Side-chain chemistry at a nanobody interface with a DUF1795 protein

A glutamine on a target helix, met by the backbone of the binder's CDR3 loop, marked the middle of this site. The target was a DUF1795 domain-containing protein from Frischella perrara, and the binder was a nanobody, numbered here sequentially along its chain. All structures and binding effects were computed rather than measured.

Target sequence: MNQQAQLYTYQFNEGQLILPEAYQDDSVQILKLPHKQANLIITRTILKAQQTEDSYFKQQIALLKKEMRHLIVGDRVMTTLGGEKAIEAKQVQIQFENKGVVLYQFLLTTVRPDSSHLLVLTYSQPRPLTEADNQCWQAIKDSFIPA

Starting nanobody: QVQLVESGGGSVQAGGSLRLSCAASGNISSVYAYGWFRQAPGKEREGVAALNLVYDITYYADSVKGRFTVSLDNAKNTVYLQMNSLKPEDTALYYCAASSRYYPYGSLDPDDWDYWGQGTQVTVSA

Computed backbone of the complex, before any changes:
């Protein structure tokens, strides 16, 4: 039986590294869309033992409710991330005022079955979301290809 | 790596005020949040106040909301905690913390924070 140390490949935009142990990827992508004056933020979170995707979401909204003015949380709906090989996700529209600026967001969360790894996509802009923004957001979601 | 150095702790009578400072240095461009935590004797470390740098959102524990204010001076890379209307129950060792992990809006759970200062004592006498 082979008893040698297990090696772990980490892939990123510039290439890959081989690491001597399992790792937790806590990286954040902040993508600026300058013509739309919007951001797309991609984050990763490990859910704690007693935490679910829904309880995580509720805790985040509770923090906003306590601190932000004019919070509006739309219906949280089932959606898909990707096209032909789509994965299940939940999405909500959120708006709130912080220090005189109103932010309008699409927030998408997903966690695969049997996983504690939560993926969050947040599209955020300082203007109300229009039908064109919905179409842009849908195209972004449809473009997802799972690794 | 991020280094955090707290100052401004001390003793004060109930009803008084203190301002804590936390100078941040090192790889601070990777920090997405600063926070203040405290630990009273015989108790677990608890979140007090935090600042999400991406959306400039501040959050507070219920026990301090309206009395404490967290802020950041970007020019000095210094985080402040203004503590007003202090109570004996606020007596604790206060820690500055930073996170290079992003949360959509925030967290006051100590397990979500990466870097810690050594703490500064605040004592509030009746």
């Amino acid at each position: 039986m082979n008893q040698q140390a297990q090696l772990y490949t980490y892939q990123f935009n510039e290439g890959q590294l081989i690491l001597p142990e399992a790792y937790q990827d806590d990286s954040v992508q902040i993508l600026k869309l300058p013509h739309k004056q919007a951001n797309l933020i991609i984050t990763r979170t490990i859910l704690k033992a007693q935490q679910t995707e829904d309880s995580y979401f509720k805790q985040q909204i509770a923090l906003l409710k306590k601190e932000m003015r004019h919070l509006i949380v739309g219906d949280r709906v089932m959606t898909t991330l990707g096209g032909e090989k789509a994965i299940e996700a939940k999405q909500v529209q959120i708006q709130f005022e912080n220090k005189g600026v109103v932010l309008y967001q699409f927030l998408l969360t997903t966690v695969r079955p049997d996983s504690s790894h939560l993926l969050v996509l947040t599209y955020s802009q300082p203007r109300p979301l229009t039908e064109a923004d919905n179409q842009c957001w849908q195209a972004i979601k449809d473009s997802f290809i799972p690794a | 790596q991020v280094q955090l150095v707290e100052s401004g702790g001390g003793s004060v009578q109930a009803g008084g005020s203190l301002r804590l400072s936390c100078a941040a240095s090192g790889n601070i461009s990777s920090v997405y949040a600063y926070g203040w935590f405290r630990q009273a004797p015989g108790k677990e470390r608890e979140g007090v106040a935090a600042l999400n740098l991406v959306y400039d959102i501040t959050y507070y524990a219920d026990s301090v909301k309206g009395r404490f204010t967290v802020s950041l001076d970007n020019a000095k890379n210094t985080v402040y905690l203004q503590m007003n209307s202090l109570k004996p129950e606020d007596t604790a060792l206060y820690y500055c913390a930073a996170s290079s992990r992003y949360y959509p809006y925030g967290s006051l759970d100590p397990d979500d924070w990466d870097y810690w200062g050594q703490g500064t004592q605040v004592t509030v006498s009746a």

Besides that glutamine, Gln60, the target offered nonpolar side chains such as Leu64, Ile94 and Phe96, a loop from Asp26 to Val28, and charges at Lys48, Glu67 and Lys99. Each mutant was built on, and compared with, the best design so far, called the template.

1. Binding was evaluated for Asp56Trp in CDR2, which was predicted to hurt it severely. The aspartate had formed a salt bridge with target Lys99 and a backbone hydrogen bond with target Asn98. The mutant had no reliable docked structure, perhaps because a bulky, neutral ring suited this polar loop poorly.

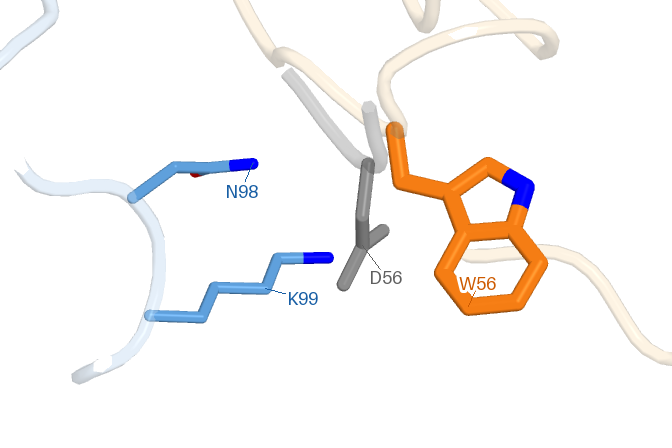
Asp56Trp beside target Asn98 and Lys99, with the old side chain in gray, the new one in orange and target residues in blue. The close-ups each come from a single predicted structure, whose polar contacts are dashed; only those that persist from model to model count as bonds in the text.

2. Against the template, the CDR3 mutant Asp109Gly lost heavily on predicted affinity. Asp109 had paired with target Lys48, and without it the binder could not be placed with confidence. Glycine removed the charge and probably also made the loop more flexible.

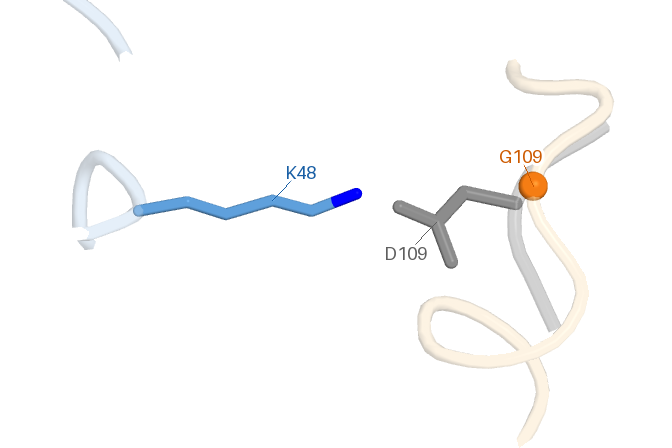
Asp109Gly near target Lys48.

3. With Tyr105Ser in CDR3, the binder's modelled hold loosened drastically. The tyrosine had lain against target Gln60, Leu64, Ile94, Phe96 and Leu107, with hydrogen bonds to target Gln105 and, through its backbone, to Gln60. No dependable binding mode emerged for serine, which was presumably too small to cover this greasy patch.

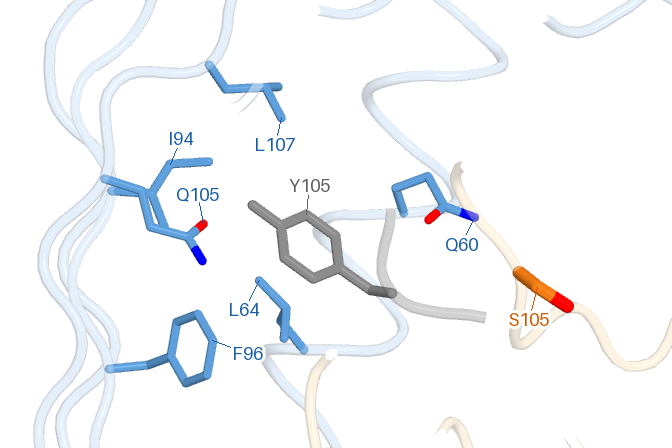
Tyr105Ser, laid onto the template's pose, among target Gln60, Leu64, Ile94, Phe96, Gln105 and Leu107.

4. All told, the Tyr105Glu mutant was expected to bind far more weakly. It too lacked a convincing pose. Glutamate was longer than serine, but would have brought a charge among the tyrosine's nonpolar neighbors. Together, these mutants suggested a need for a large, mostly hydrophobic side chain, and the starting design remained the template.

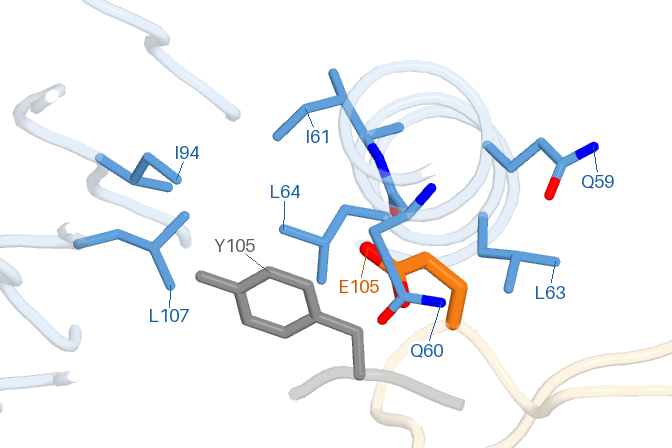
Tyr105Glu, laid onto the template's pose, near target Gln60, Leu63, Leu64, Ile94 and Leu107.

5. For Tyr102Gln in CDR3, computed affinity improved over the template. Tyrosine had simply rested on target Val28 and Thr43. Glutamine kept those contacts, added packing with Arg44, and hydrogen-bonded to the target backbone at Asp26, Ser27 and Arg44, while its own backbone bonded to target Tyr56. Its amide apparently satisfied polar groups that the ring had left unused. Elsewhere, binder Tyr32 gained a bond to the Asp26 backbone, and binder Tyr55 lost one to Asn98. This mutant became the template.

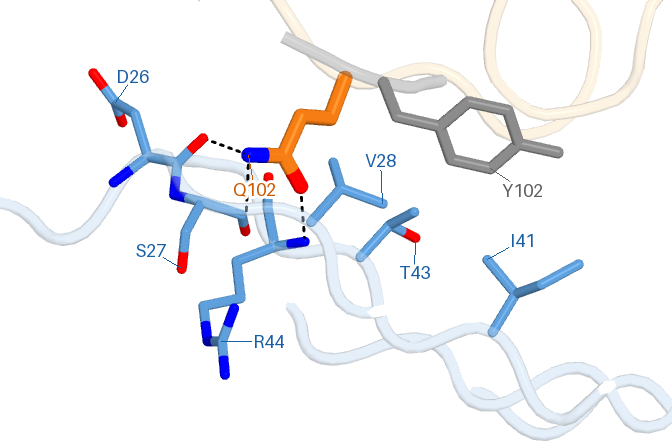
Tyr102Gln with target Asp26, Ser27, Val28, Thr43 and Arg44.

6. The mutant combining Tyr32Arg in CDR1, Asp56Asn in CDR2 and Ser107Gln in CDR3 was predicted to associate far less readily than the template. Arg32 still touched target Val28 and bonded to the Asp26 backbone, but lost the bond to Val28. Asn56 hydrogen-bonded to target Lys99 but could not form the salt bridge. Gln107 made no lasting contact, where serine had grazed target Gln59 and Leu63. The missing charge was a plausible cause, though no substitution was tested alone, and none was kept.

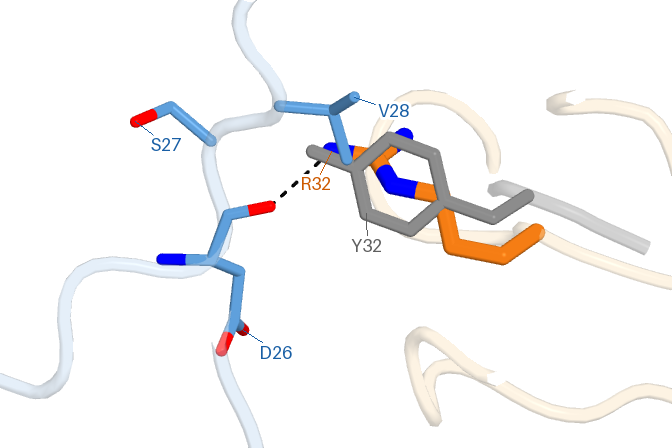
Tyr32Arg beside target Asp26, Ser27 and Val28.

7. Binding was evaluated for Tyr55Asn in CDR2 with Tyr103Phe and Pro104Leu in CDR3, which together helped greatly in the prediction. Asn55 gave up the tyrosine's contacts with target Ile41 and Thr122, and Phe103 only brushed target Thr45 and Tyr56, where tyrosine had packed against Tyr56 and Gln60. Leu104 kept the proline's packing on Tyr56 and Gln60, reached target Leu107 and Val120, and made a backbone hydrogen bond to Tyr56. Better filling of a hydrophobic recess was a reasonable explanation, but the credit could not be divided. All three substitutions entered the template.

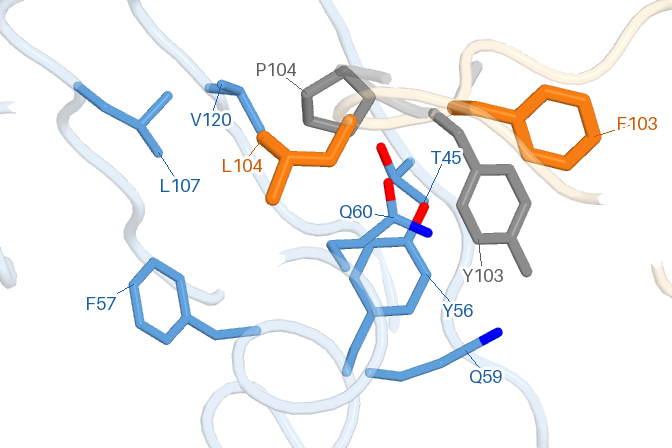
Pro104Leu and Tyr103Phe with target Thr45, Tyr56, Gln60, Leu107 and Val120.

8. Against the template, the CDR3 mutant Asp111Glu roughly tied on modelled affinity. Either acid made only glancing contact with target Lys48, so the extra methylene seemed to offer nothing. The aspartate stayed.

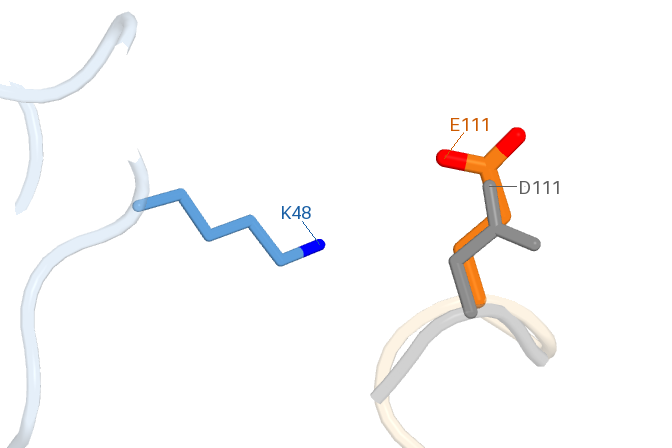
Asp111Glu near target Lys48.

9. With Gln102Phe, the binder's predicted hold loosened sharply. Phenylalanine retained packing on target Thr43 and a backbone bond to Thr45, but lost the hydrogen bonds to the backbone of Asp26, Ser27 and Arg44, along with packing on Val28 and Arg44. As with the original tyrosine, a ring appeared unable to do the amide's job.

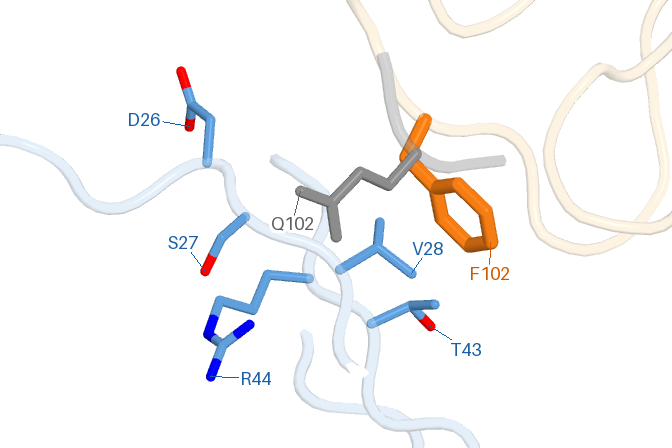
Gln102Phe with target Asp26, Ser27, Val28, Thr43 and Arg44.

10. All told, the Leu104Glu mutant was computed to bind more weakly. Glutamate still lay against target Tyr56, Leu107 and Val120, and its side chain hydrogen-bonded to Thr43 and Tyr56. Those bonds probably failed to repay the cost of stripping water from a carboxylate in nonpolar surroundings, so leucine stayed.

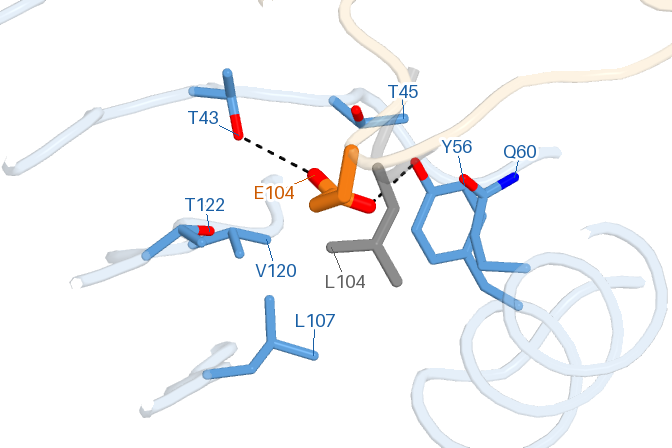
Leu104Glu among target Thr43, Tyr56, Gln60, Leu107 and Val120.

11. For Arg101Lys in CDR3, predicted affinity was essentially retained. Both residues hydrogen-bonded to the backbone of target Ile46. Lysine avoided the arginine's close approach to the like charge of target Lys48, but some packing disappeared elsewhere, including that of binder Leu104 on target Val120. These effects may have cancelled, and the template kept its arginine.

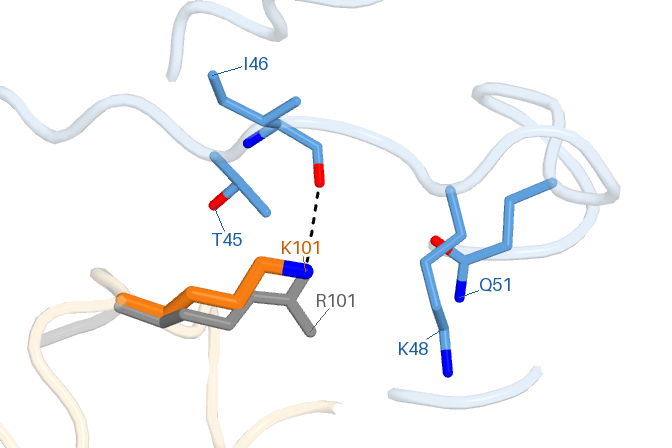
Arg101Lys near target Thr45, Ile46, Lys48 and Gln51.

12. The mutant carrying Tyr32Phe, Asp111Glu and the CDR2 substitution Ile57Pro was expected to associate less readily than the template. Phe32 still packed against target Val28 but, lacking a hydroxyl, lost the bond to the Asp26 backbone. Pro57 only skimmed target Met68 and Asn98, whereas isoleucine had pressed against both and against Phe96. Glu111 again grazed target Lys48. Since Asp111Glu alone had been neutral, the cost likely lay at position 32, position 57 or both. None was carried forward.

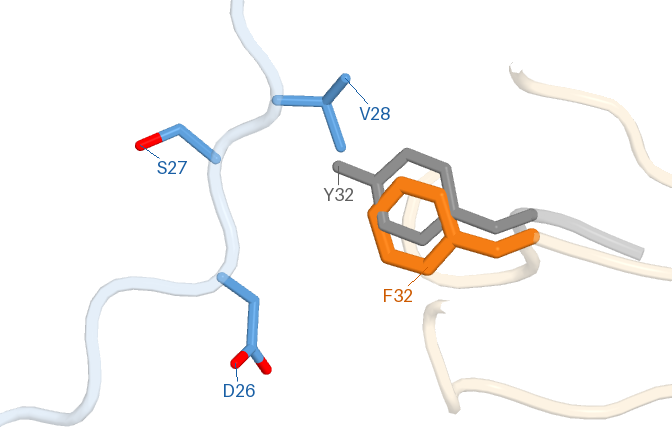
Tyr32Phe beside target Asp26, Ser27 and Val28.

13. Binding was evaluated for Gly106Gln in CDR3, which hurt it in the model. The backbone bond to target Gln60 survived, and the new side chain added no contact. Farther away, binder Asp56 lost a backbone bond to target Lys99. The local contacts did not explain the decline, though the loop may have relied on glycine's conformational freedom. Glycine was kept.

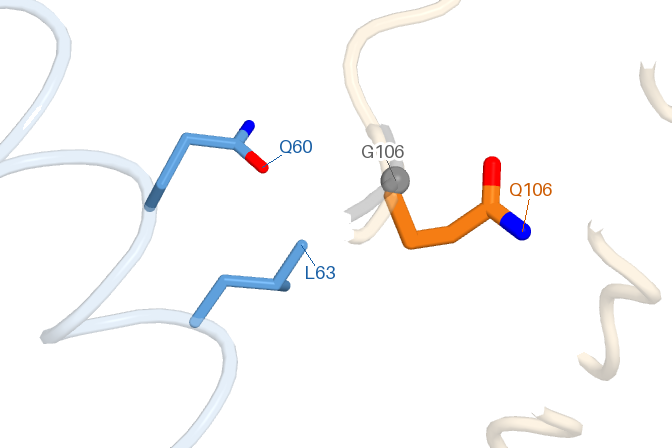
Gly106Gln near target Gln60 and Leu63.

14. Against the template, the mutant pairing Ala33Ser in CDR1 with Trp113Phe in CDR3 won on predicted affinity. Neither position touched the target consistently, before or after. Binder Leu104 gained packing on target Phe57 and a backbone bond to Gln60, while binder Ile57 and Tyr59 lost packing on target Asn98 and Met68, respectively. Any benefit was presumably indirect, perhaps through the seating of CDR3, and belonged to the pair. Both substitutions joined the template.

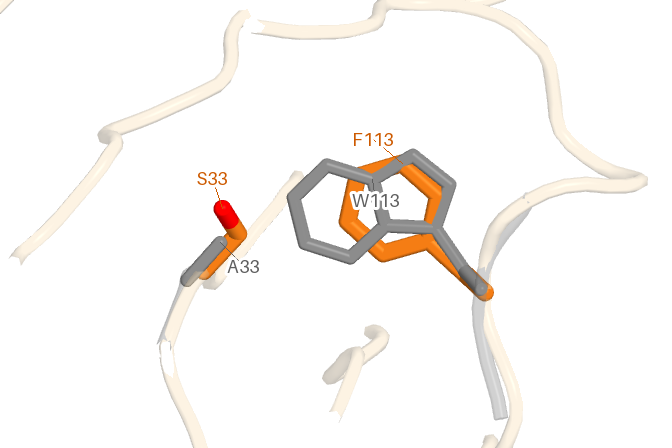
Ala33Ser and Trp113Phe, with no target residue close enough to be drawn.

15. With Tyr32Leu and Gln102Tyr together, the binder's computed hold loosened greatly. Leu32 lost the tyrosine's contacts with target Asp26 and Val28. Tyr102 touched Thr43 and made a backbone bond to Thr45, but gave up the glutamine's hydrogen bonds to Asp26, Ser27 and Arg44. Binder Leu104 also slipped off target Phe57 and Val120. The result agreed with the earlier preference for glutamine over rings, although Leu32 may have shared the blame. The template stood.

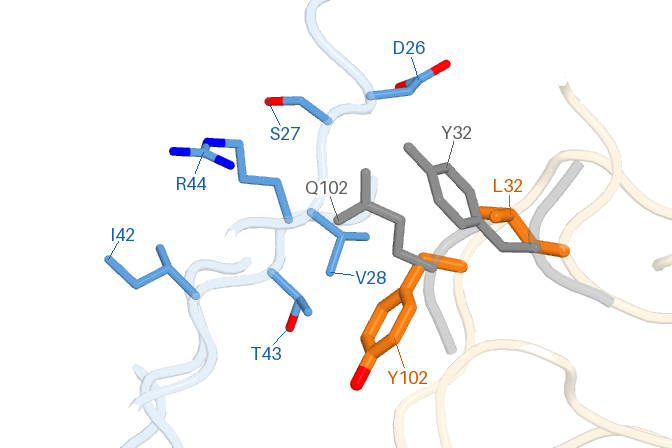
Gln102Tyr and Tyr32Leu with target Asp26, Ser27, Val28, Thr43 and Arg44.

The best design overall was mutant 14, which carried Ala33Ser, Tyr55Asn, Tyr102Gln, Tyr103Phe, Pro104Leu and Trp113Phe. It was predicted to bind far better than the starting nanobody, with a confidently modelled interface.

Final nanobody: QVQLVESGGGSVQAGGSLRLSCAASGNISSVYSYGWFRQAPGKEREGVAALNLVNDITYYADSVKGRFTVSLDNAKNTVYLQMNSLKPEDTALYYCAASSRQFLYGSLDPDDFDYWGQGTQVTVSA

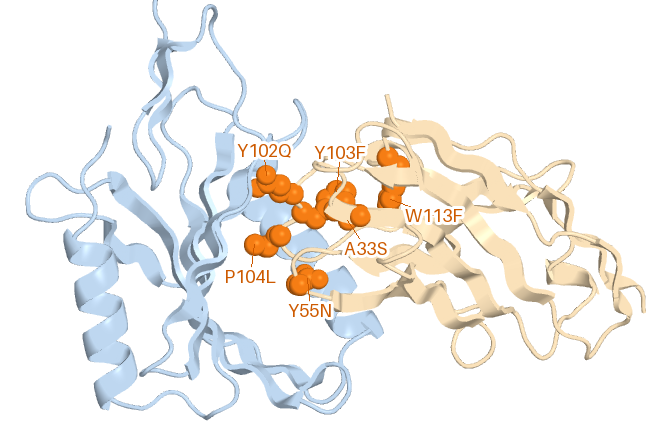
The whole final complex, with the target in pale blue, the binder in pale orange and side chains that differ from the start as orange spheres.

The predictions favored an interface carried mainly by CDR3. Binder position 102 needed an amide able to bond to the target backbone at Asp26, Ser27 and Arg44. Position 104 suited leucine, against target Tyr56, Phe57, Leu107 and Val120, and position 105 suited tyrosine, against Leu64, Ile94 and Phe96. Glycine was preferred at 106, beside target Gln60. Aspartates at 56 and 109 matched target Lys99 and Lys48. Binder Tyr32 and Ile57 seemed worth keeping, though they were changed only in combinations, while positions 101 and 111 tolerated conservative swaps. The models argued against aromatic rings at 102, acids at 104 or 105, a small side chain at 105, and loss of the negative charge at 56 or 109.